# Designing a nanobody against a Nostoc tetratricopeptide repeat protein

Target, a tetratricopeptide repeat protein from Nostoc: MAIRLTDTPKVPTLTAEDFFNQGLDKQKKGDLQGAITAYTEAIRLNPNFAPAYYNRGVVRTELGDKKGAITDLQQAADIFKQQGKIEDYQKALEIINQLQK

Starting nanobody, numbered sequentially: EVQLVESGGGLVQTGGSLRLSCTASGSISSFLNMGWYRQVPGTQYELVAGIIVASYKTYEDSVKGRFTISRDNAKNTLYLQMNSLKPEDTGMYYCAGLLLLTFKTSWGQGTQVTVSS

Structure prediction before any mutation:
């Protein structure tokens, strides 16, 4: 028997991960502004959610907002470092370096 | 340009397993994000699983606990281990990645997964 949401409210409550996944779908479809909105909602629900900052920075790069992108990528890098996620931290720094050339 | 090529699809019975592979023509570390998408004919693509940056993995709710995404940088390959397969998992599975240098998405050609009752 498939597991159901047996106690769901009349309207499902979306998580930071749900909004992040919406952002990924919008980005793939080329809806870059919609992606930023979705990642921003993910960040509002979980301000320590480094992947959402990271991807919002990537989308801002595509839109030509270099300063906004670097701010987001720096926030992602800081969170990754605090979490001990060194490979993720180094990747975020690599992108910042590319943007500053 | 880095190309992505999927393999490992096929016909499998309900409850079975498949392992999809996605091999990059260049270094897989050239990608900022990578993931697997699927499409049932006549429907929109949906994200199945993704690796964000280097380690953050995300999964669509219906596959959580059954599917595992992983990456082997030495083999330039992204994997999707699919266990406890259901007929609703049937579809064309695509590998996709966002390239660091161009910020454009590279897509594979797809591999068909068919799950029979």
């Amino acid at each position: 028997m498939a597991i159901r949401l047996t106690d769901t409210p009349k309207v499902p409550t979306l998580t930071a991960e749900d909004f992040f996944n919406q952002g990924l779908d919008k980005q793939k479809k080329g809806d870059l502004q919609g992606a930023i909105t979705a990642y921003t909602e993910a960040i509002r629900l979980n301000p320590n959610f480094a992947p959402a900052y990271y991807n919002r920075g990537v989308v801002r790069t595509e839109l030509g907002d270099k300063k906004g992108a670097i701010t987001d990528l720096q926030q992602a890098a800081d969170i990754f470092k605090q979490q001990g996620k060194i490979e993720d931290y180094q990747k975020a720094l690599e992108i910042i370096n590319q943007l500053q050339k | 340009e880095v190309q992505l090529v999927e393999s490992g699809g096929g016909l499998v019975q309900t409850g079975g397993s498949l392992r999809l592979s996605c091999t990059a023509s260049g270094s897989i570390s050239s990608f900022l994000n990578m993931g697997w998408y699927r499409q049932v004919p006549g429907t929109q693509y949906e994200l199945v699983a993704g690796i964000i940056v280097a380690s953050y993995k995300t999964y669509e709710d219906s596959v959580k606990g059954r599917f595992t995404i992983s990456r082997d940088n030495a083999k330039n390959t992204l994997y999707l281990q699919m266990n406890s397969l259901k007929p609703e998992d049937t579809g064309m599975y695509y590998c996709a990645g966002l390239l660091l240098l161009t910020f454009k998405t590279s897509w594979g050609q797809g591999t068909q997964v068919t799950v029979s009752s």

All structures and binding effects here are computed estimates, untested by experiment.

## Design 1

The replacements p.Leu32Ile and p.Leu101Arg altered the binder's CDR1 and CDR3 loops. Leu32 had packed against target Val58 and Ile95, with a backbone hydrogen bond to Tyr54, while Leu101 grazed target Gln98.

The pair was predicted to be advantageous and was kept. Ile32 packed against target Tyr54 and Ile95, and Arg101 still only grazed Gln98. Isoleucine's branching may suit this hydrophobic patch, though neither replacement was tested alone.

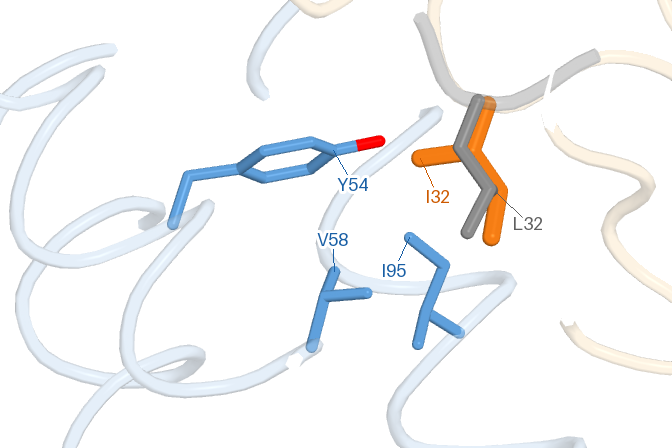
Replacement p.Leu32Ile near target Tyr54, Val58 and Ile95, with old side chains gray, new ones orange and target residues blue. Only one of the repeated predictions is pictured each time, with dashes for its possible hydrogen bonds; the text counts only contacts that most of the models share.

## Design 2

Next came p.Ile32Trp and p.Tyr56Lys. Ile32 had rested against target Tyr54 and Ile95, and Tyr56, in CDR2, against target Phe20, Phe49 and Pro51.

The prediction was severely damaging, with no reliable binding arrangement. Tryptophan may have been too bulky, or lysine a poor substitute for a ring among aromatic neighbors.

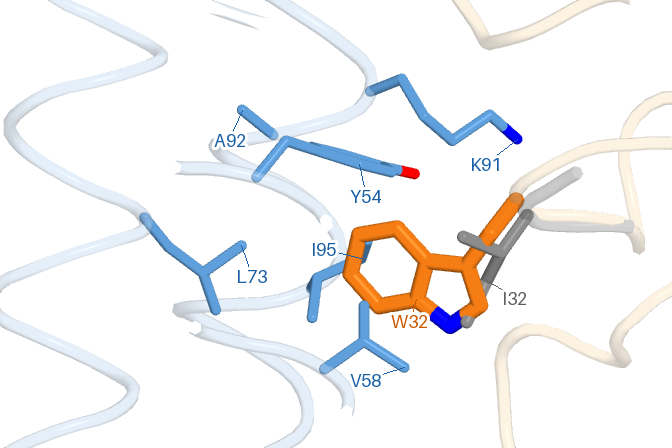
Replacement p.Ile32Trp, overlaid on the earlier pose, near target Tyr54, Val58 and Ile95.

## Design 3

On its own, p.Val53Arg changed a CDR2 residue nestled among target Tyr54, Phe80, Asp88 and Lys91.

It was predicted to be highly damaging, and the complex could not be modeled convincingly. Despite the nearby acidic Asp88, there was probably too little room for a long, charged side chain.

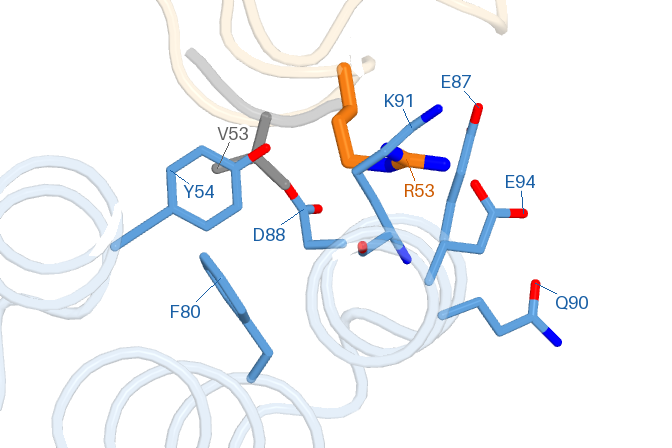
Replacement p.Val53Arg, overlaid on the earlier pose, near target Tyr54, Phe80, Asp88 and Lys91.

## Design 4

This design combined p.Ile52Thr and p.Ala54His in CDR2. Ile52 had touched target Phe20 and Leu24. Ala54 lay against target Glu87 and Asp88, its backbone hydrogen-bonded to the latter.

A strongly damaging effect was predicted, and the binder's placement became uncertain. Threonine may have sacrificed hydrophobic contact, or histidine may have fitted poorly.

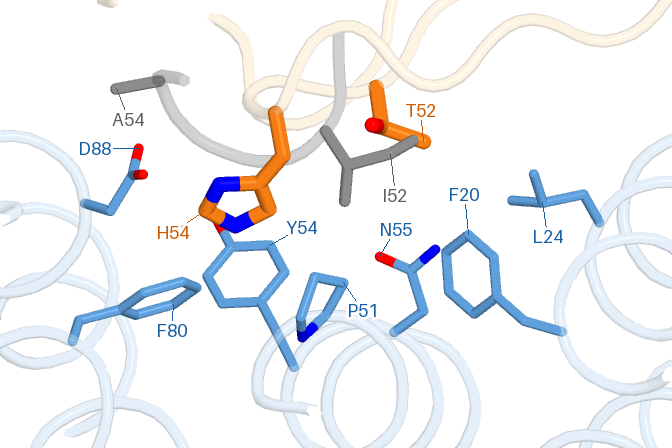
Replacements p.Ile52Thr and p.Ala54His near target Phe20, Leu24 and Asp88.

## Design 5

With p.Val53Ala, the binder residue contacting target Tyr54, Phe80, Asp88 and Lys91 shrank to a methyl group.

This was predicted to be highly advantageous and joined the best design so far. Ala53 kept all those partners except Lys91, while binder Leu100 and Phe103 gained packing against target Gln98. The smaller side chain probably let the binder settle more comfortably.

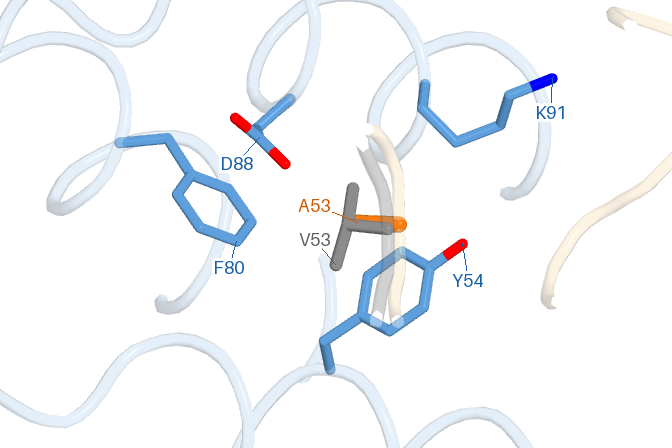
Replacement p.Val53Ala among target Tyr54, Phe80, Asp88 and Lys91.

## Design 6

Leucine entered twice, through p.Ile32Leu and p.Ala53Leu. Ile32 had contacted target Tyr54 and Ile95, and Ala53 target Tyr54, Phe80 and Asp88.

Together they were predicted to be very damaging. Leu32 lost its packing and backbone bond with Tyr54, and Leu53 exchanged Asp88 for Lys91. Binder Asn33 gained contact with Tyr54, suggesting a local rearrangement, perhaps from crowding at position 53.

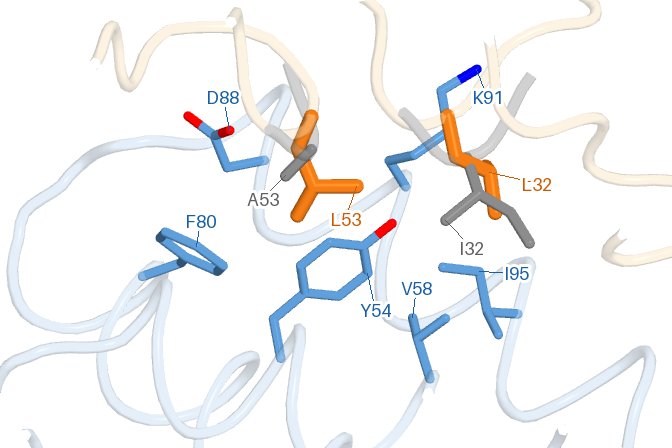
Replacements p.Ala53Leu and p.Ile32Leu near target Tyr54, Phe80 and Ile95.

## Design 7

The pair p.Thr58Val and p.Leu100Ile spanned CDR2 and CDR3. Binder Thr58 had hydrogen-bonded to target Asn21 and touched Leu24, while Leu100 lay against target Glu94, Ile95 and Gln98.

The predicted effect was advantageous, so both were carried forward. Binder Val58 retained Leu24 without the hydrogen bond, Ile100 kept the same partners, and Phe103 lost target Gln98. Nonpolar valine may suit Leu24 better, but the contacts did not clearly explain the gain.

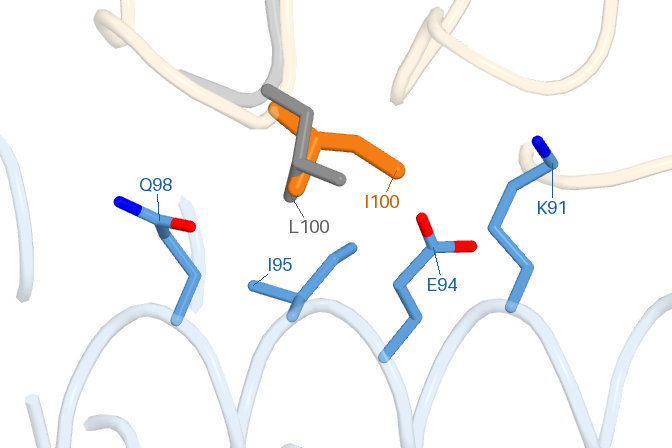
Replacement p.Leu100Ile beside target Glu94, Ile95 and Gln98.

## Design 8

Adjacent alanines changed in p.Ala53Ile and p.Ala54His. The first had touched target Tyr54, Phe80 and Asp88, the second Glu87 and Asp88.

This design was predicted to be severely damaging. Ile53 additionally reached target Lys91 and Ala92, and His54 hydrogen-bonded to Glu87. However, binder Phe31 lost its backbone bond to Lys91, and framework Arg71 its salt bridge to Glu87. The added bulk seemingly displaced useful interactions.

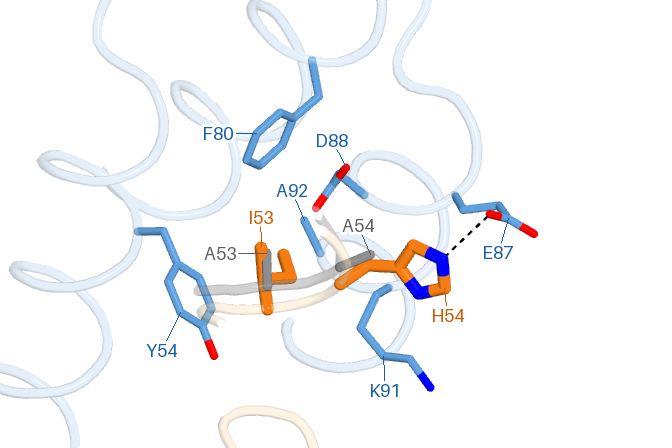
Replacements p.Ala53Ile and p.Ala54His near target Phe80, Glu87 and Asp88.

## Design 9

Here the replacements were p.Asn33Val and p.Phe103Gln. Asn33, in CDR1, had hydrogen-bonded to target Asn55, and Phe103, in CDR3, had covered target Thr61, Ile95 and Leu99.

Their predicted effect was strongly damaging. Val33 only brushed target Tyr54 and Asn55, Gln103 retained just Thr61, and binder Arg71 and Asn73 lost target Glu87. Removing a polar partner, a hydrophobic ring or both could account for this.

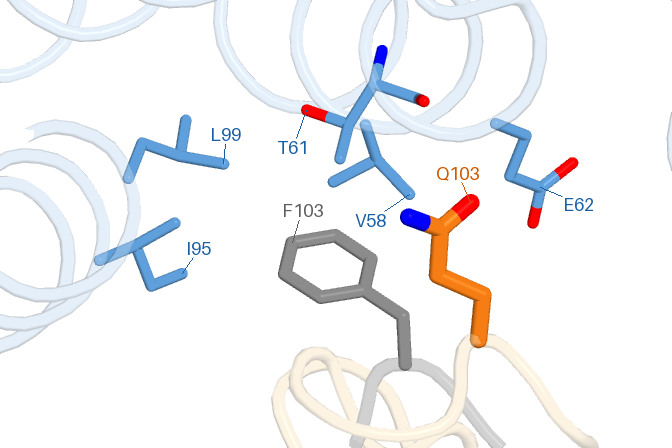
Replacement p.Phe103Gln near target Thr61, Ile95 and Leu99.

## Design 10

This design carried p.Phe31Tyr and p.Ser55Arg. Phe31, in CDR1, had bonded to target Lys91 through its backbone, while Ser55, in CDR2, hydrogen-bonded to target Asp88 through both backbone and side chain.

The pair was predicted to be highly damaging. Tyr31 made no stable contact, and binder Ile32 lost target Tyr54. Arg55 formed a salt bridge with Asp88, perhaps a poor exchange for serine's close-range bonds.

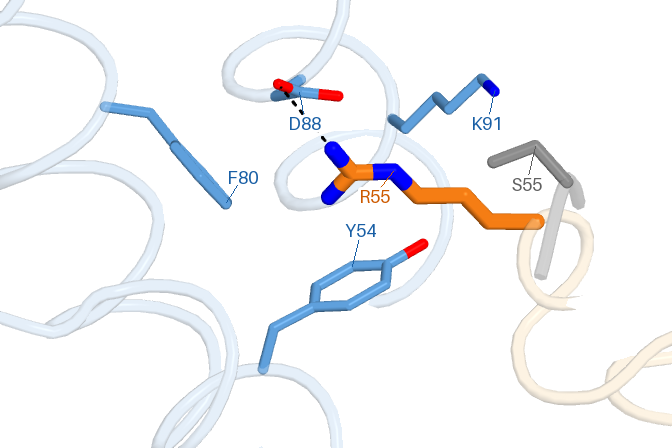
Replacement p.Ser55Arg near target Asp88 and Lys91, with the old binder overlaid on the new pose.

## Design 11

Aliphatic and aromatic residues traded places in p.Ile52Tyr and p.Tyr56Ile. Ile52 had touched target Phe20, Pro51 and Tyr54, and Tyr56 target Phe20, Phe49 and Pro51.

A very damaging outcome was predicted. Tyr52 met target Leu24, Tyr54 and Asn55, Ile56 met Pro51 and Phe80, and binder Asn33 lost its bond to Asn55. Neither new residue covered Phe20 or Phe49, suggesting that shape mattered alongside hydrophobicity.

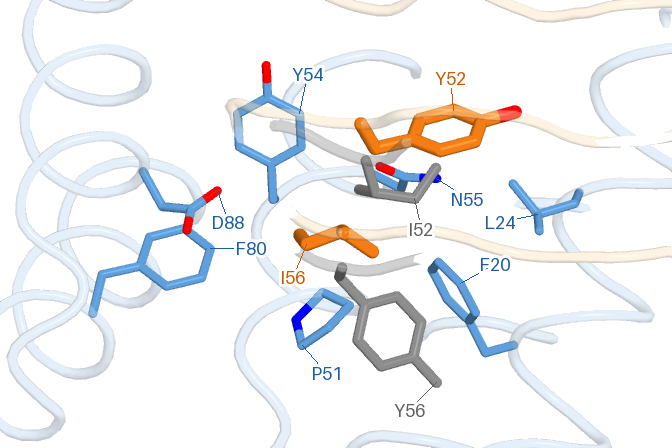
Replacements p.Ile52Tyr and p.Tyr56Ile near target Phe20, Pro51 and Tyr54.

## Design 12

Both p.Ser29Ala and p.Ile32Glu fell in CDR1. Ser29 had made a backbone bond to target Lys91, and Ile32 one to target Tyr54 while packing against Tyr54 and Ile95.

They were predicted to be severely damaging. The new residues kept the same partners, although binder Arg71 lost target Glu87. Placing glutamate's charge in a hydrophobic patch was a plausible cost.

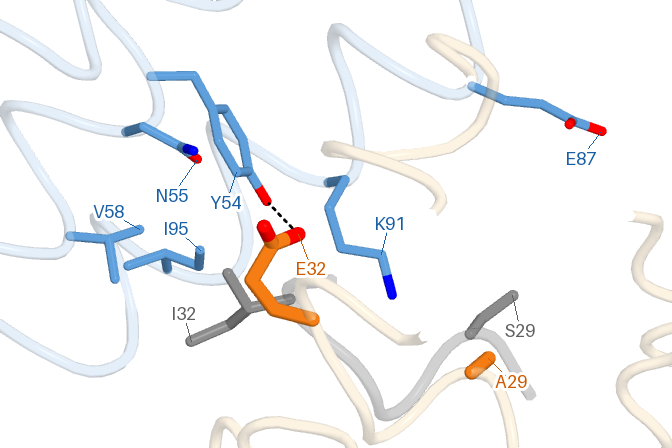
Replacements p.Ile32Glu and p.Ser29Ala near target Tyr54, Lys91 and Ile95.

## Design 13

The replacements were p.Ala53Thr and p.Arg101Ile. Ala53 had sat against target Tyr54, Phe80 and Asp88, and Arg101 by now made a backbone bond to target Gln98.

The combination was predicted to be damaging. Thr53 hydrogen-bonded to Asp88, but Ile101 only skimmed Gln98, and binder Phe31 and Ile32 lost their backbone bonds. Even threonine's modest extra bulk may have disturbed the fit, though position 101 could share responsibility.

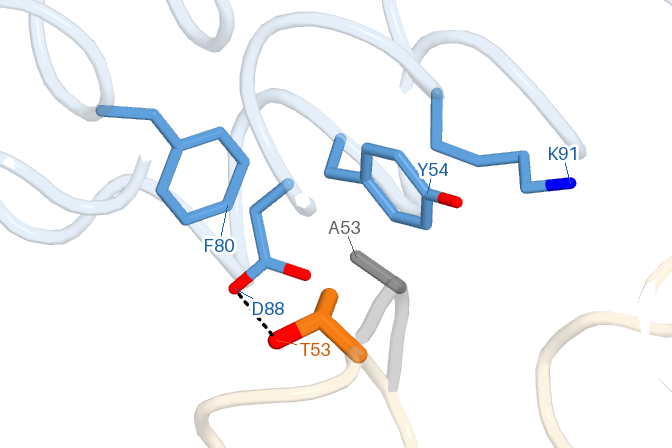
Replacement p.Ala53Thr among target Tyr54, Phe80, Asp88 and Lys91.

## Design 14

This design paired p.Ile32Leu with p.Ser55Tyr. Ile32 had engaged target Tyr54 and Ile95, and Ser55 had hydrogen-bonded to target Asp88.

The prediction was strongly damaging, and the binder shifted. Leu32 touched target Val58, Thr61 and Ile95, while Tyr55 bonded to Asp88 and packed against Tyr54 and Lys91. CDR1 lost its bonds to target Lys91 and Asn55. Since the starting binder had accommodated Leu32, the bulky tyrosine was the likelier cause.

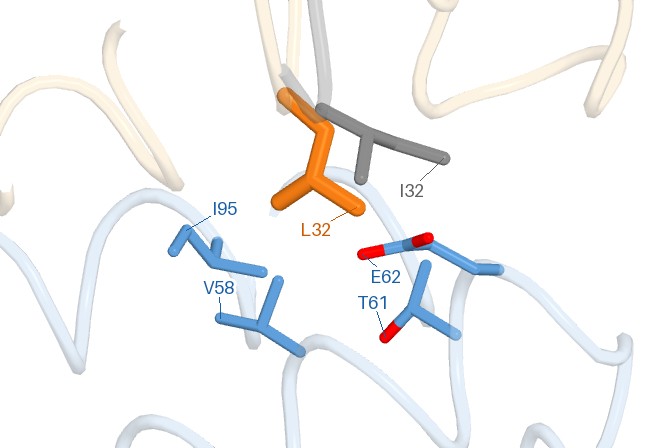
Replacement p.Ile32Leu near target Val58, Thr61 and Ile95, with the old binder overlaid on the new pose.

## Design 15

CDR2 received p.Ala53Tyr and p.Ser55Lys. Both original residues had contacted target Asp88, with Ala53 also touching Tyr54 and Phe80.

These were predicted to be highly damaging, leaving no trustworthy model of the complex. Either large side chain could have obstructed the loop's close approach.

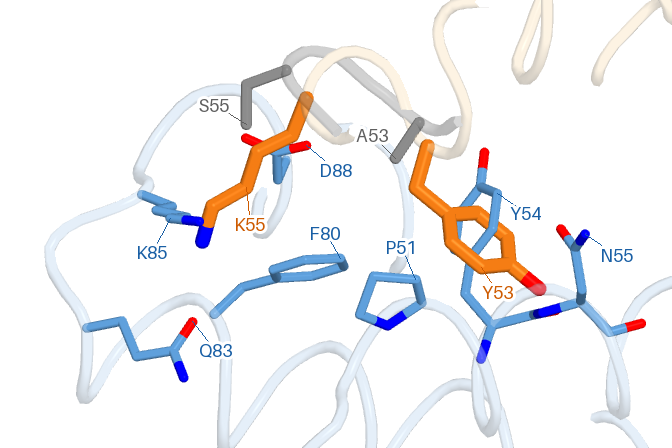
Replacements p.Ala53Tyr and p.Ser55Lys, overlaid on the earlier pose, near target Tyr54, Phe80 and Asp88.

## Design 16

The single replacement p.Ala53Phe put a ring where a methyl group had met target Tyr54, Phe80 and Asp88.

It was predicted to be very damaging. Phe53 additionally reached target Lys91 and Ile95, but binder Ile32 and Asn33 lost their respective bonds to target Tyr54 and Asn55. The ring probably made room at CDR1's expense.

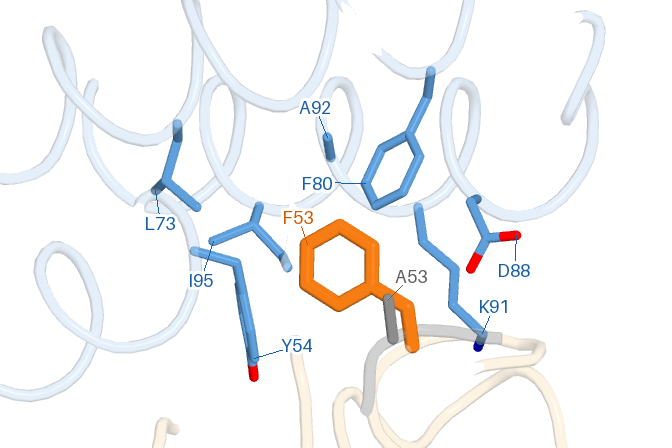
Replacement p.Ala53Phe among target Tyr54, Phe80, Lys91 and Ile95.

## Design 17

Two amides arrived with p.Ala53Gln and p.Ile100Asn. Ala53 had packed against target Tyr54, Phe80 and Asp88, and Ile100 against target Glu94, Ile95 and Gln98.

A severely damaging effect was predicted, with no dependable placement of the binder. Glutamine may have crowded its site, and asparagine may have covered Ile95 poorly.

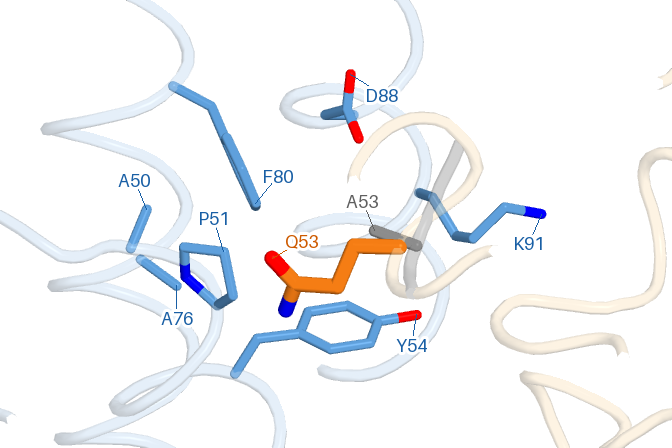
Replacement p.Ala53Gln, overlaid on the earlier pose, near target Tyr54, Phe80 and Asp88.

## What the predictions favored

Design 7 was the best overall, carrying p.Leu32Ile, p.Val53Ala, p.Thr58Val, p.Leu100Ile and p.Leu101Arg. Its interface was modeled with confidence, and it was predicted to be highly advantageous relative to the start.

Final sequence: EVQLVESGGGLVQTGGSLRLSCTASGSISSFINMGWYRQVPGTQYELVAGIIAASYKVYEDSVKGRFTISRDNAKNTLYLQMNSLKPEDTGMYYCAGLLIRTFKTSWGQGTQVTVSS

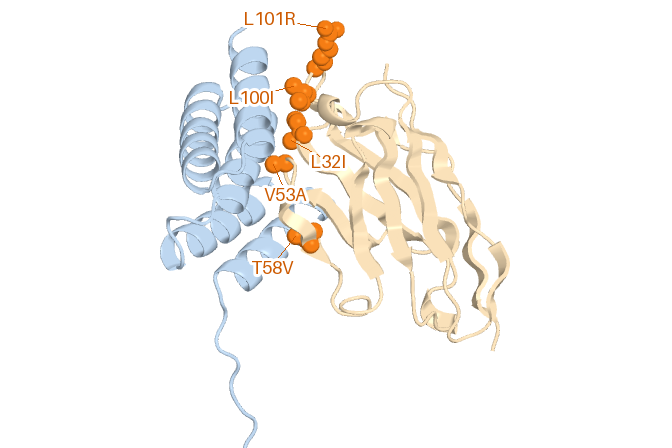
The final complex, with the target pale blue, the binder pale orange and side chains differing from the start as orange spheres.

The clearest predicted preference was for alanine at binder position 53, facing target Tyr54, Phe80 and Asp88. Beside it, small Ala54 and Ser55 hydrogen-bonded to Asp88.

The remaining preferences were less certain because they rested on paired replacements. The predictions favored branched hydrophobic binder residues at 32, 52, 58 and 100, against target Tyr54, Phe20, Leu24 and Ile95 respectively. They also favored aromatic Tyr56 against target Phe20 and Phe49, Phe103 against target Ile95 and Leu99, and polar Asn33 opposite target Asn55. Backbone bonds to target Tyr54, Lys91 and Gln98, and framework contacts from Arg71 and Asn73 to target Glu87, completed the core interface.

The predictions argued against bulk at binder positions 53 to 55, polar or charged residues on the hydrophobic patches, and extra contacts gained at the expense of CDR1's hydrogen bonds.